# An antibody Fv against a Trp operon repressor homolog

One helical arginine stood out at this site: in the starting model, an aspartate, a glutamate and a tyrosine of the antibody's heavy chain all met it. It belongs to the target, a Trp operon repressor homolog from Gammaproteobacteria. Every structure and outcome here came from computational prediction, and none from an assay.

Target sequence: MENVRWQSVLELVSLPRASEDTAMLLGLLLSHDEREAIGGRLAVFRALLDGQQSQRQIAASLGVSIATITRASNNLKTMSEAERALLSRLIL

Starting Fv: VH: QVQLLQGGAGLLKPSETLSLTCAVYGGSVSKIDISWIRQPPGKGLEWIGEIYDEGITNYNPSLESRISISVDTSKNQVFLRVRFVTAADTAVYFCSGEYDDDGEDVYNYIWGQGTMVTVSS VL: DIVMTQSPLSLPVTPGEPASISCRSSQSLLDFFGINLLVWYLQKPGQAPHLLIYLADKRASGVPGRFSGSGSGTDFTLKISRVEVEDVGVYYCMQDEQPPFTFGQGTKLEIK

In silico complex, binder last:
Amino acid sequence: MENVRWQSVLELVSLPRASEDTAMLLGLLLSHDEREAIGGRLAVFRALLDGQQSQRQIAASLGVSIATITRASNNLKTMSEAERALLSRLIL
Amino acid sequence: QVQLLQGGAGLLKPSETLSLTCAVYGGSVSKIDISWIRQPPGKGLEWIGEIYDEGITNYNPSLESRISISVDTSKNQVFLRVRFVTAADTAVYFCSGEYDDDGEDVYNYIWGQGTMVTVSS
Amino acid sequence: DIVMTQSPLSLPVTPGEPASISCRSSQSLLDFFGINLLVWYLQKPGQAPHLLIYLADKRASGVPGRFSGSGSGTDFTLKISRVEVEDVGVYYCMQDEQPPFTFGQGTKLEIK
């Protein structure tokens, strides 16, 4: 399960704050590559949940491999309908 | 399950247009990402381009000006054309397919039998 | 273009012995989820290539358990725990990260 250090991160990011303060905080905690990866993951899941494009179209538009998109799609399929609906509300 | 069967002419003169076919059996061409790959005699493999979503193409920039890939869904076939061929285009040409069968079997990578293409003067 | 470099280019082995093939990419093949987008093919004489390993370490359906893939980022290895006579051919790695998709030069495995 999650460790104590991860719980501290969750508690910290759950606090409301101005976007420039959040940018400073995440810029300190994450490397450039980590921010790129998180941003990419968010874009992938948004595109899949939106449902307007085929997996190949998503791969092309985001500049990522179809293998990446297919795995993300399969991960979403393991979630319940309620969990996917919640995720859609959170990130769309 | 899905099989790719290749056809087309194998002997060309310089400046002619190469035309090859890739027929899909046991599946729908509209659900498979088809690529063309070539292999000059005794050499390695070069990706030429791909076609998916019933007509969207992506080409190797080194060949982009001379190639086109198209699909005929009613015949369940994909076509490769290479214009203005030279001896450098002599190779075995393969079509290959990628598709996801849903679930944990994430990718199937299948290949046609290959077509030897010789360009002579 | 991502350059893929294999070594050795020629690999004579005695049946029953292990074999190891290296593949190095000029850029990382990790995707946003930390998965390596590397494929291994075997091309037997006179045949089209066929899939051995995808996602760097996943065996394709029907591939014997003596084949295994490993590595991450830019350095990858294909291992055969005990080579059999039917394993002869040319082994290729391929990057599946970005077009144009590119292959290593090939490693010719032969029985000595």

Residues are numbered sequentially along each chain, not by an antibody scheme, which makes that arginine target Arg56. Each design was made from the best one so far, called the parent, and compared with it.

## CDR-L1 and the surface around target Arg41 and Thr68

Design 1 combined heavy-chain E98A/G103R with light-chain F33G/I35L. Heavy-chain Glu98 had formed a salt bridge with target Arg56, and heavy-chain Gly103 a backbone hydrogen bond to target Asn74. Light-chain Phe33 had nestled among target Arg41, Val44, Phe45, Thr68 and Ala72, while light-chain Ile35 lay against target Arg71. With these mutations applied, predicted binding was greatly reduced. The model found no reliable pose. Stripping away the phenyl ring was a plausible cause, but could not be separated from the other changes.

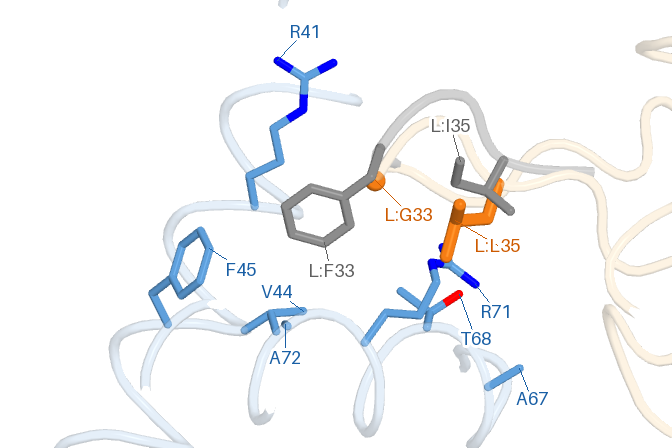
Light-chain F33G/I35L laid onto the parent's pose near target Arg41, Phe45 and Arg71, with old side chains gray, new ones orange and target residues blue. These views use one predicted model apiece and draw its polar contacts as dashes; a bond that most other predictions lack is treated as absent in the text.

Design 2 paired heavy-chain D105N with light-chain F32I. The aspartate had made no lasting contact, while the phenylalanine had touched target Gly40 and Val64 and made a backbone hydrogen bond to Arg41. With this pair, the modelled binder appeared to bind more tightly, and it became the parent. Light-chain Ile32 kept the backbone bond and lay against target Gly40 and Arg41. Heavy-chain Asn105 still had no steady partner, but heavy-chain Asp100 gained a salt bridge to target Lys77. Either a better fit of the smaller hydrophobe or less charge crowding in the acidic CDR-H3 may have helped.

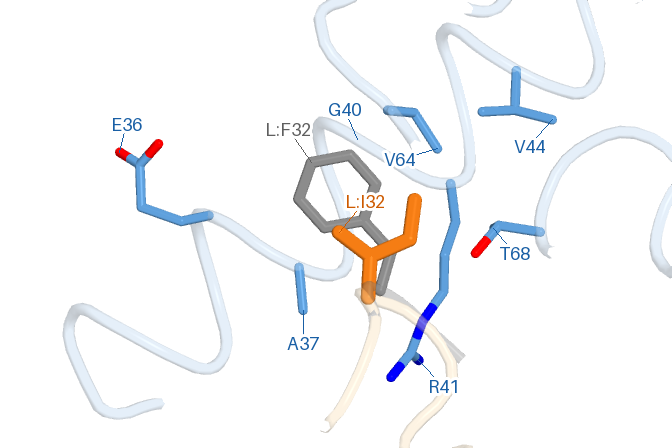
Light-chain F32I beside target Gly40, Arg41 and Val64.

Design 3 carried heavy-chain G55T and light-chain I35L/L37Q/A56G. Light-chain Ile35 and Leu37 had rested on target Arg71 and Ala67 respectively, and the other two positions had no steady contact. The variant was predicted to be strongly affinity-lowering. It could not be placed with confidence, so no contacts explained the loss. Removing one glycine and adding another may have disturbed the loop shapes.

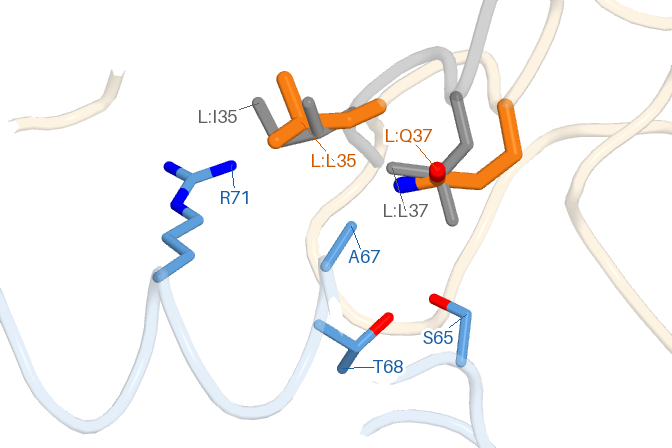
Light-chain I35L/L37Q near target Ser65, Ala67, Thr68 and Arg71.

Design 4 examined heavy-chain D33V with light-chain I32T/L37V/L55M. Heavy-chain Asp33 had been salt-bridged to target Arg56. Light-chain Ile32 had touched target Gly40 and Arg41, light-chain Leu37 had met target Ala67, and light-chain Leu55 had grazed target Arg71. Computed binding was sharply diminished by the set, and no dependable pose emerged. Losing the charge partner of Arg56 and trimming two hydrophobic contacts were both possible costs.

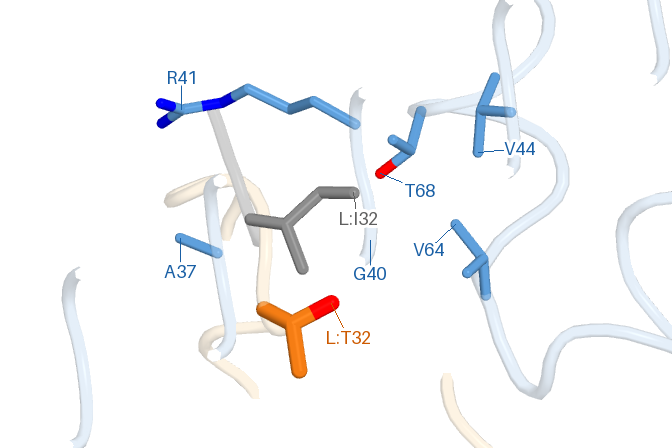
Light-chain I32T near target Gly40, Arg41 and Val64.

## The loops facing target Arg56 and Arg71

Design 5 introduced heavy-chain K31D and light-chain I35L/L37Q/K58D. Neither lysine had held a steady contact, while light-chain Ile35 and Leu37 had rested on target Arg71 and Ala67. Under these mutations, predicted binding was better, and this design became the parent.

The pose shifted. Heavy-chain Ser30 and Asp31 made backbone hydrogen bonds to target Arg56, and heavy-chain Tyr52 moved from that arginine to target Ala60. Light-chain Leu35 touched target Thr68 and Arg71, light-chain Gln37 hydrogen-bonded to target Ser65 and Thr68, and light-chain Asp58 formed a salt bridge with target Arg71. Exchanging lysines for aspartates probably suited the two arginines. Since I35L/L37Q had also appeared in design 3, the accompanying mutations evidently mattered.

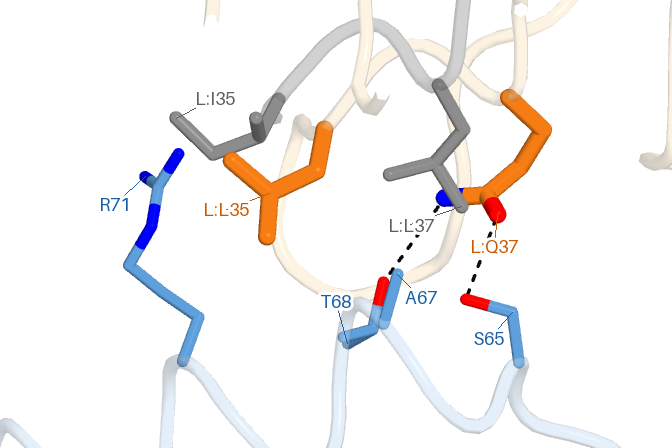
Light-chain I35L/L37Q with target Ser65, Ala67, Thr68 and Arg71.

Design 6 brought heavy-chain D100V/V106Q/Y107P and light-chain D58E. Heavy-chain Asp100 had hydrogen-bonded to target Gln55 and Thr70 and touched Ile66. Heavy-chain Val106 had brushed target Thr70, heavy-chain Tyr107 had covered target Ile66 and Ala67, and light-chain Asp58 had paired with target Arg71. Considered together, the mutations tended to leave predicted binding alone, and the parent stayed. The new valine met target Gln55 and Ile66, the proline met target Ala67 and Thr70, and the glutamate kept the salt bridge. Gains and losses may have cancelled.

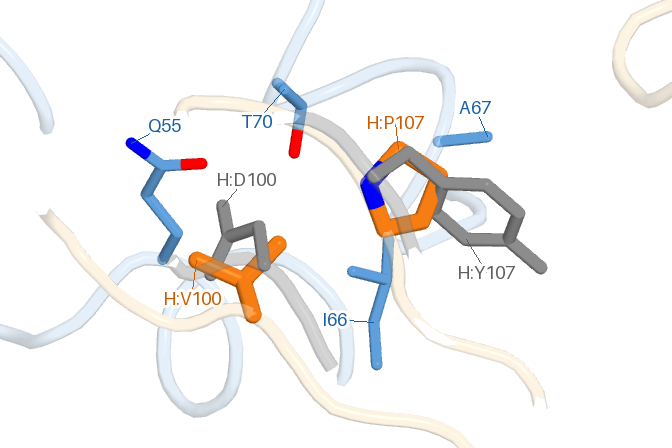
Heavy-chain D100V/Y107P near target Gln55, Ile66, Ala67 and Thr70.

Design 7 was heavy-chain I32T/Y52D. The isoleucine had only grazed target Arg56, and the tyrosine had leaned on target Ala60. With the pair applied, binding was expected to be much reduced. Heavy-chain Asp52 found no steady partner, and the hydrogen bonds from heavy-chain Ser30 and Asp100 to target Arg56 and Gln55 disappeared. Another acid in this region apparently could not make up for the lost bulk at one or both positions.

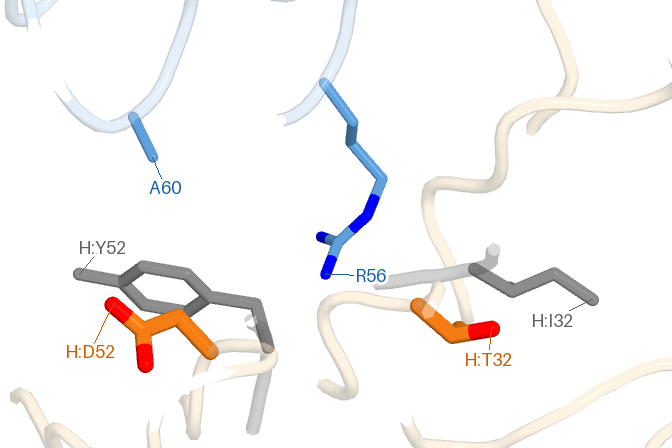
Heavy-chain I32T/Y52D beside target Arg56 and Ala60.

Design 8 joined heavy-chain I32F to light-chain L55A. The isoleucine had sat at the edge of target Arg56, and the leucine against target Ala67 and Arg71. With both mutations, the binder appeared in prediction to bind far less tightly. Its pose was uncertain. The ring may have crowded CDR-H1, or the alanine may have left a gap at the interface.

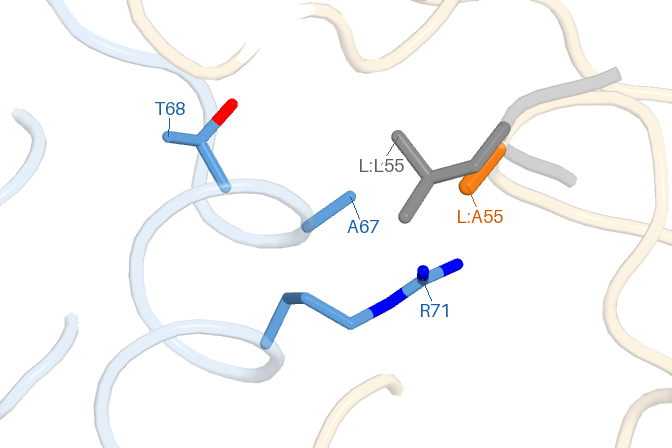
Light-chain L55A near target Ala67, Thr68 and Arg71.

Design 9 carried heavy-chain D31E/N105S and light-chain D31N/F33Y. Heavy-chain Asp31 had made a backbone bond to target Arg56, and heavy-chain Asn105, in this parent, hydrogen bonds to target Gln55, Ser73 and Asn74. Light-chain Asp31 had bonded to target Thr68, and light-chain Phe33 had filled the pocket by target Phe45. The variant was classed as affinity-lowering in the prediction. Light-chain Tyr33 kept the pocket and added a hydrogen bond to target Asn75, and light-chain Asn31 kept its bond to target Thr68. However, heavy-chain Glu31 scarcely reached target Arg56, and heavy-chain Asp100 lost contacts with target Gln55 and Ile66. Loosening on the heavy-chain side may have outweighed the additions.

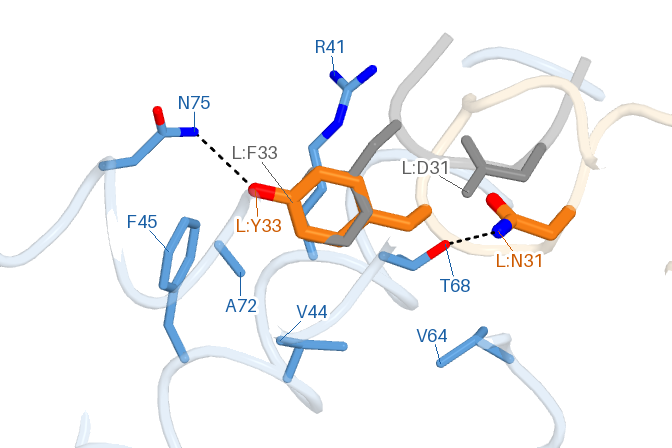
Light-chain D31N/F33Y among target Arg41, Phe45, Thr68 and Asn75.

Design 10 examined heavy-chain D53E/Y99P with light-chain Q37I/L55V. Heavy-chain Asp53 had skimmed target Arg56 and Gln57, and heavy-chain Tyr99 target Ile66. Light-chain Gln37 had bonded to target Ser65 and Thr68, while light-chain Leu55 lay on target Ala67 and Arg71. Modelled binding was diminished by the set. In a shifted pose, heavy-chain Glu53 gained hydrogen bonds to target Ser54 and Gln57. Light-chain Ile37 merely rested on target Ala67, and light-chain Val55 hardly reached target Arg71. The lost light-chain bonds and packing probably contributed.

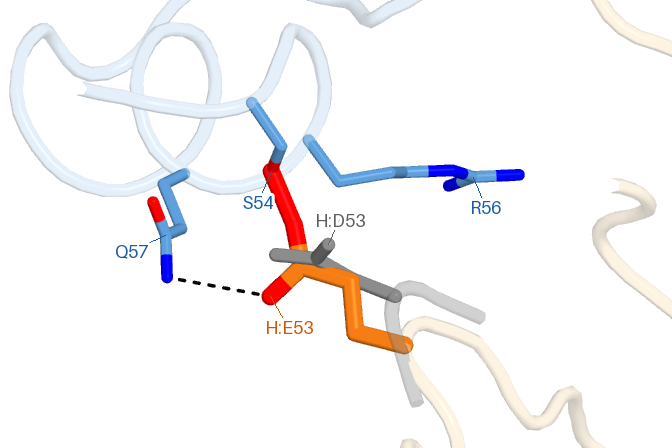
Heavy-chain D53E near target Ser54, Arg56 and Gln57, with the parent laid onto the new pose.

Design 11 combined heavy-chain E98I/Y107K with light-chain D57Q/D58R. Heavy-chain Glu98 and Tyr107 had both touched target Ile66, the tyrosine also meeting target Ala67. Light-chain Asp57 had brushed target Arg71, and light-chain Asp58 had been salt-bridged to it. Under these mutations, computed binding was far worse. No trustworthy pose resulted. Every change made the binder more positive, which likely clashed with this basic site.

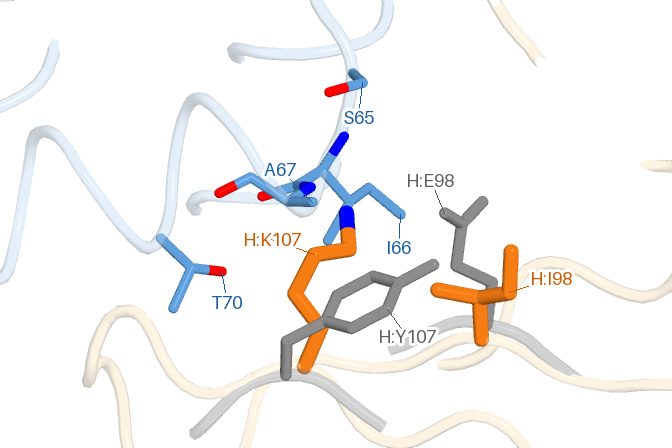
Heavy-chain E98I/Y107K laid onto the parent's pose near target Ile66, Ala67 and Thr70.

## CDR-H3 and the first loop of each chain

Design 12 isolated heavy-chain N105S. The asparagine had hydrogen-bonded to target Gln55, Ser73 and Asn74. Considered alone, the mutation tended to leave predicted binding unchanged, and it was not carried forward. Serine kept bonds to the same residues and added target Lys77, so either small polar side chain seemed adequate. This suggested that the loss in design 9 involved its other mutations.

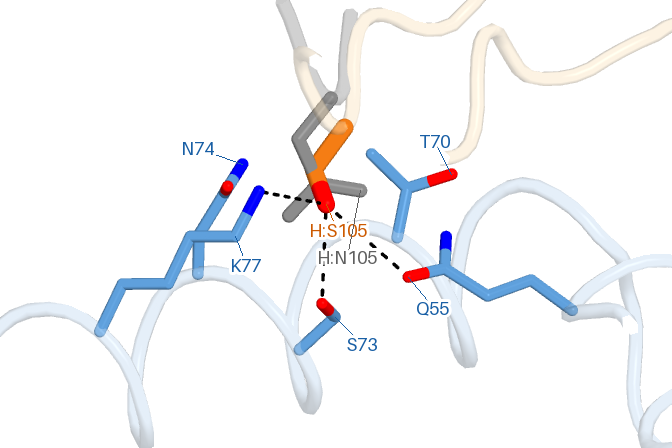
Heavy-chain N105S beside target Gln55, Ser73, Asn74 and Lys77.

Design 13 paired heavy-chain D31T with light-chain I32P. The aspartate had made a backbone bond to target Arg56. The isoleucine had made one to target Arg41 while lying against Ala37, Gly40 and Val64. With the pair applied, expected binding was severely reduced. The threonine only grazed target Arg56, and the proline was left with a backbone bond to target Ala37. Proline lacks an amide hydrogen and restricts the backbone, so it may have reshaped CDR-L1, though it was not tested alone.

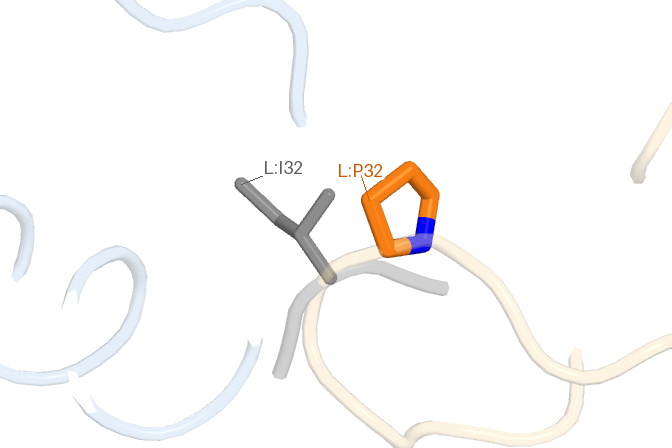
Light-chain I32P, with the parent laid onto the new pose and no target residue near enough to draw.

Design 14 made only heavy-chain D31Q, replacing the aspartate whose backbone had bonded to target Arg56. With this mutation, the modelled binder appeared to bind about as tightly, and the parent was retained. Glutamine made only marginal contact with the arginine, while heavy-chain Asp102 came to rest on target Gln55. Neither the charge nor the backbone bond of heavy-chain Asp31 seemed essential.

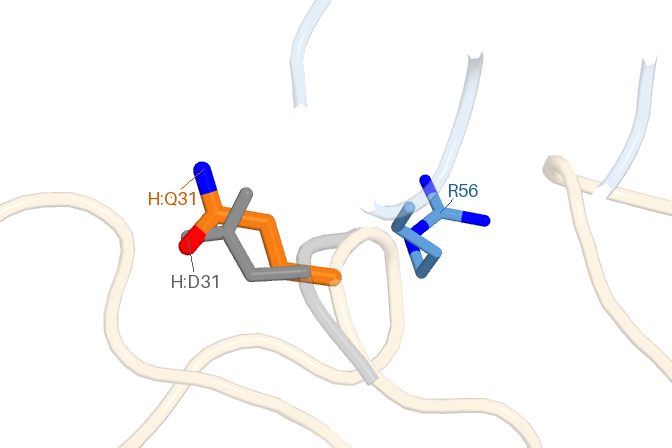
Heavy-chain D31Q beside target Arg56.

Design 15 examined heavy-chain D33L/N105K with light-chain D31Q/D58Q. Heavy-chain Asp33 and light-chain Asp58 had formed salt bridges with target Arg56 and Arg71 respectively. Heavy-chain Asn105 had bonded to target Gln55, Ser73 and Asn74, and light-chain Asp31 to target Thr68. Predicted binding was greatly diminished by the set, and the model could not settle on a pose. As in design 11, removing acids while adding a base probably worked against the site's positive charge.

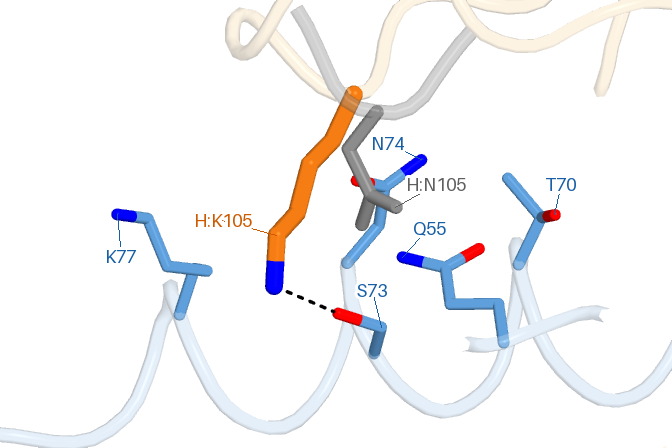
Heavy-chain N105K near target Gln55, Ser73, Asn74 and Lys77.

Design 16 isolated heavy-chain D100V. The aspartate had hydrogen-bonded to target Gln55 and Thr70 and touched Ile66. Under this mutation, predicted binding was better, and the design became the parent. Valine simply rested against target Gln55, so the contacts alone did not explain the gain. Stripping water from a carboxylate may have cost more than its hydrogen bonds returned. In design 6, the accompanying mutations had presumably masked the benefit.

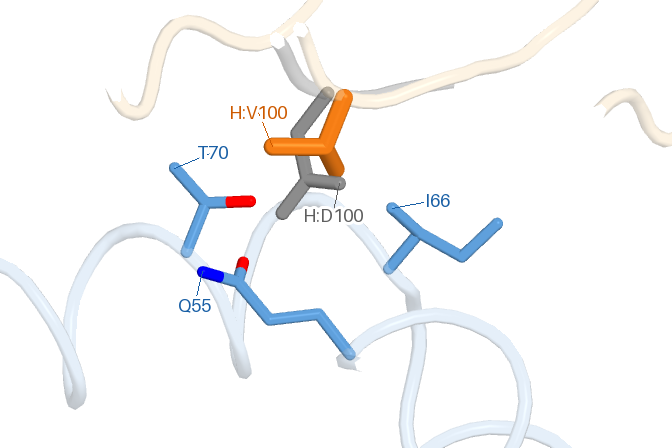
Heavy-chain D100V near target Gln55, Ile66 and Thr70.

## The whole interface

Design 16 was the best overall. It carried heavy-chain K31D/D100V/D105N and light-chain F32I/I35L/L37Q/K58D, and was predicted to bind far better than the start, with a confidently modelled interface.

Final Fv: VH: QVQLLQGGAGLLKPSETLSLTCAVYGGSVSDIDISWIRQPPGKGLEWIGEIYDEGITNYNPSLESRISISVDTSKNQVFLRVRFVTAADTAVYFCSGEYVDDGENVYNYIWGQGTMVTVSS VL: DIVMTQSPLSLPVTPGEPASISCRSSQSLLDIFGLNQLVWYLQKPGQAPHLLIYLADDRASGVPGRFSGSGSGTDFTLKISRVEVEDVGVYYCMQDEQPPFTFGQGTKLEIK

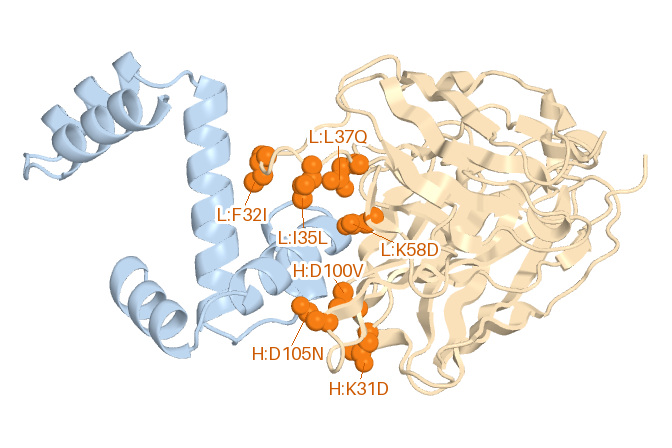
The final complex, with the target pale blue, the binder pale orange and side chains that differ from the start as orange spheres.

The predictions favored acids facing the two arginines: heavy-chain Asp33 at target Arg56, and light-chain Asp57 and Asp58 at target Arg71. They favored hydrophobic packing from light-chain Ile32 and Phe33 around target Gly40 to Phe45, and from light-chain Leu35 and Leu55 and heavy-chain Tyr107 along target Ile66 to Arg71, with heavy-chain Tyr52 on target Ala60. Neutral hydrogen-bonding side chains suited light-chain position 37 (glutamine) and heavy-chain position 105 (asparagine or serine). Heavy-chain position 100 did better with valine than aspartate, and heavy-chain position 31 accepted glutamine as readily as aspartate.

Only those last three positions were tested singly, so the other preferences were inferred from contacts and grouped mutations. On that evidence, the predictions favored avoiding added positive charge, removal of the arginines' acidic partners, shrinkage of well-seated side chains such as light-chain Phe33 and Leu55 or heavy-chain Tyr52, and proline at light-chain position 32.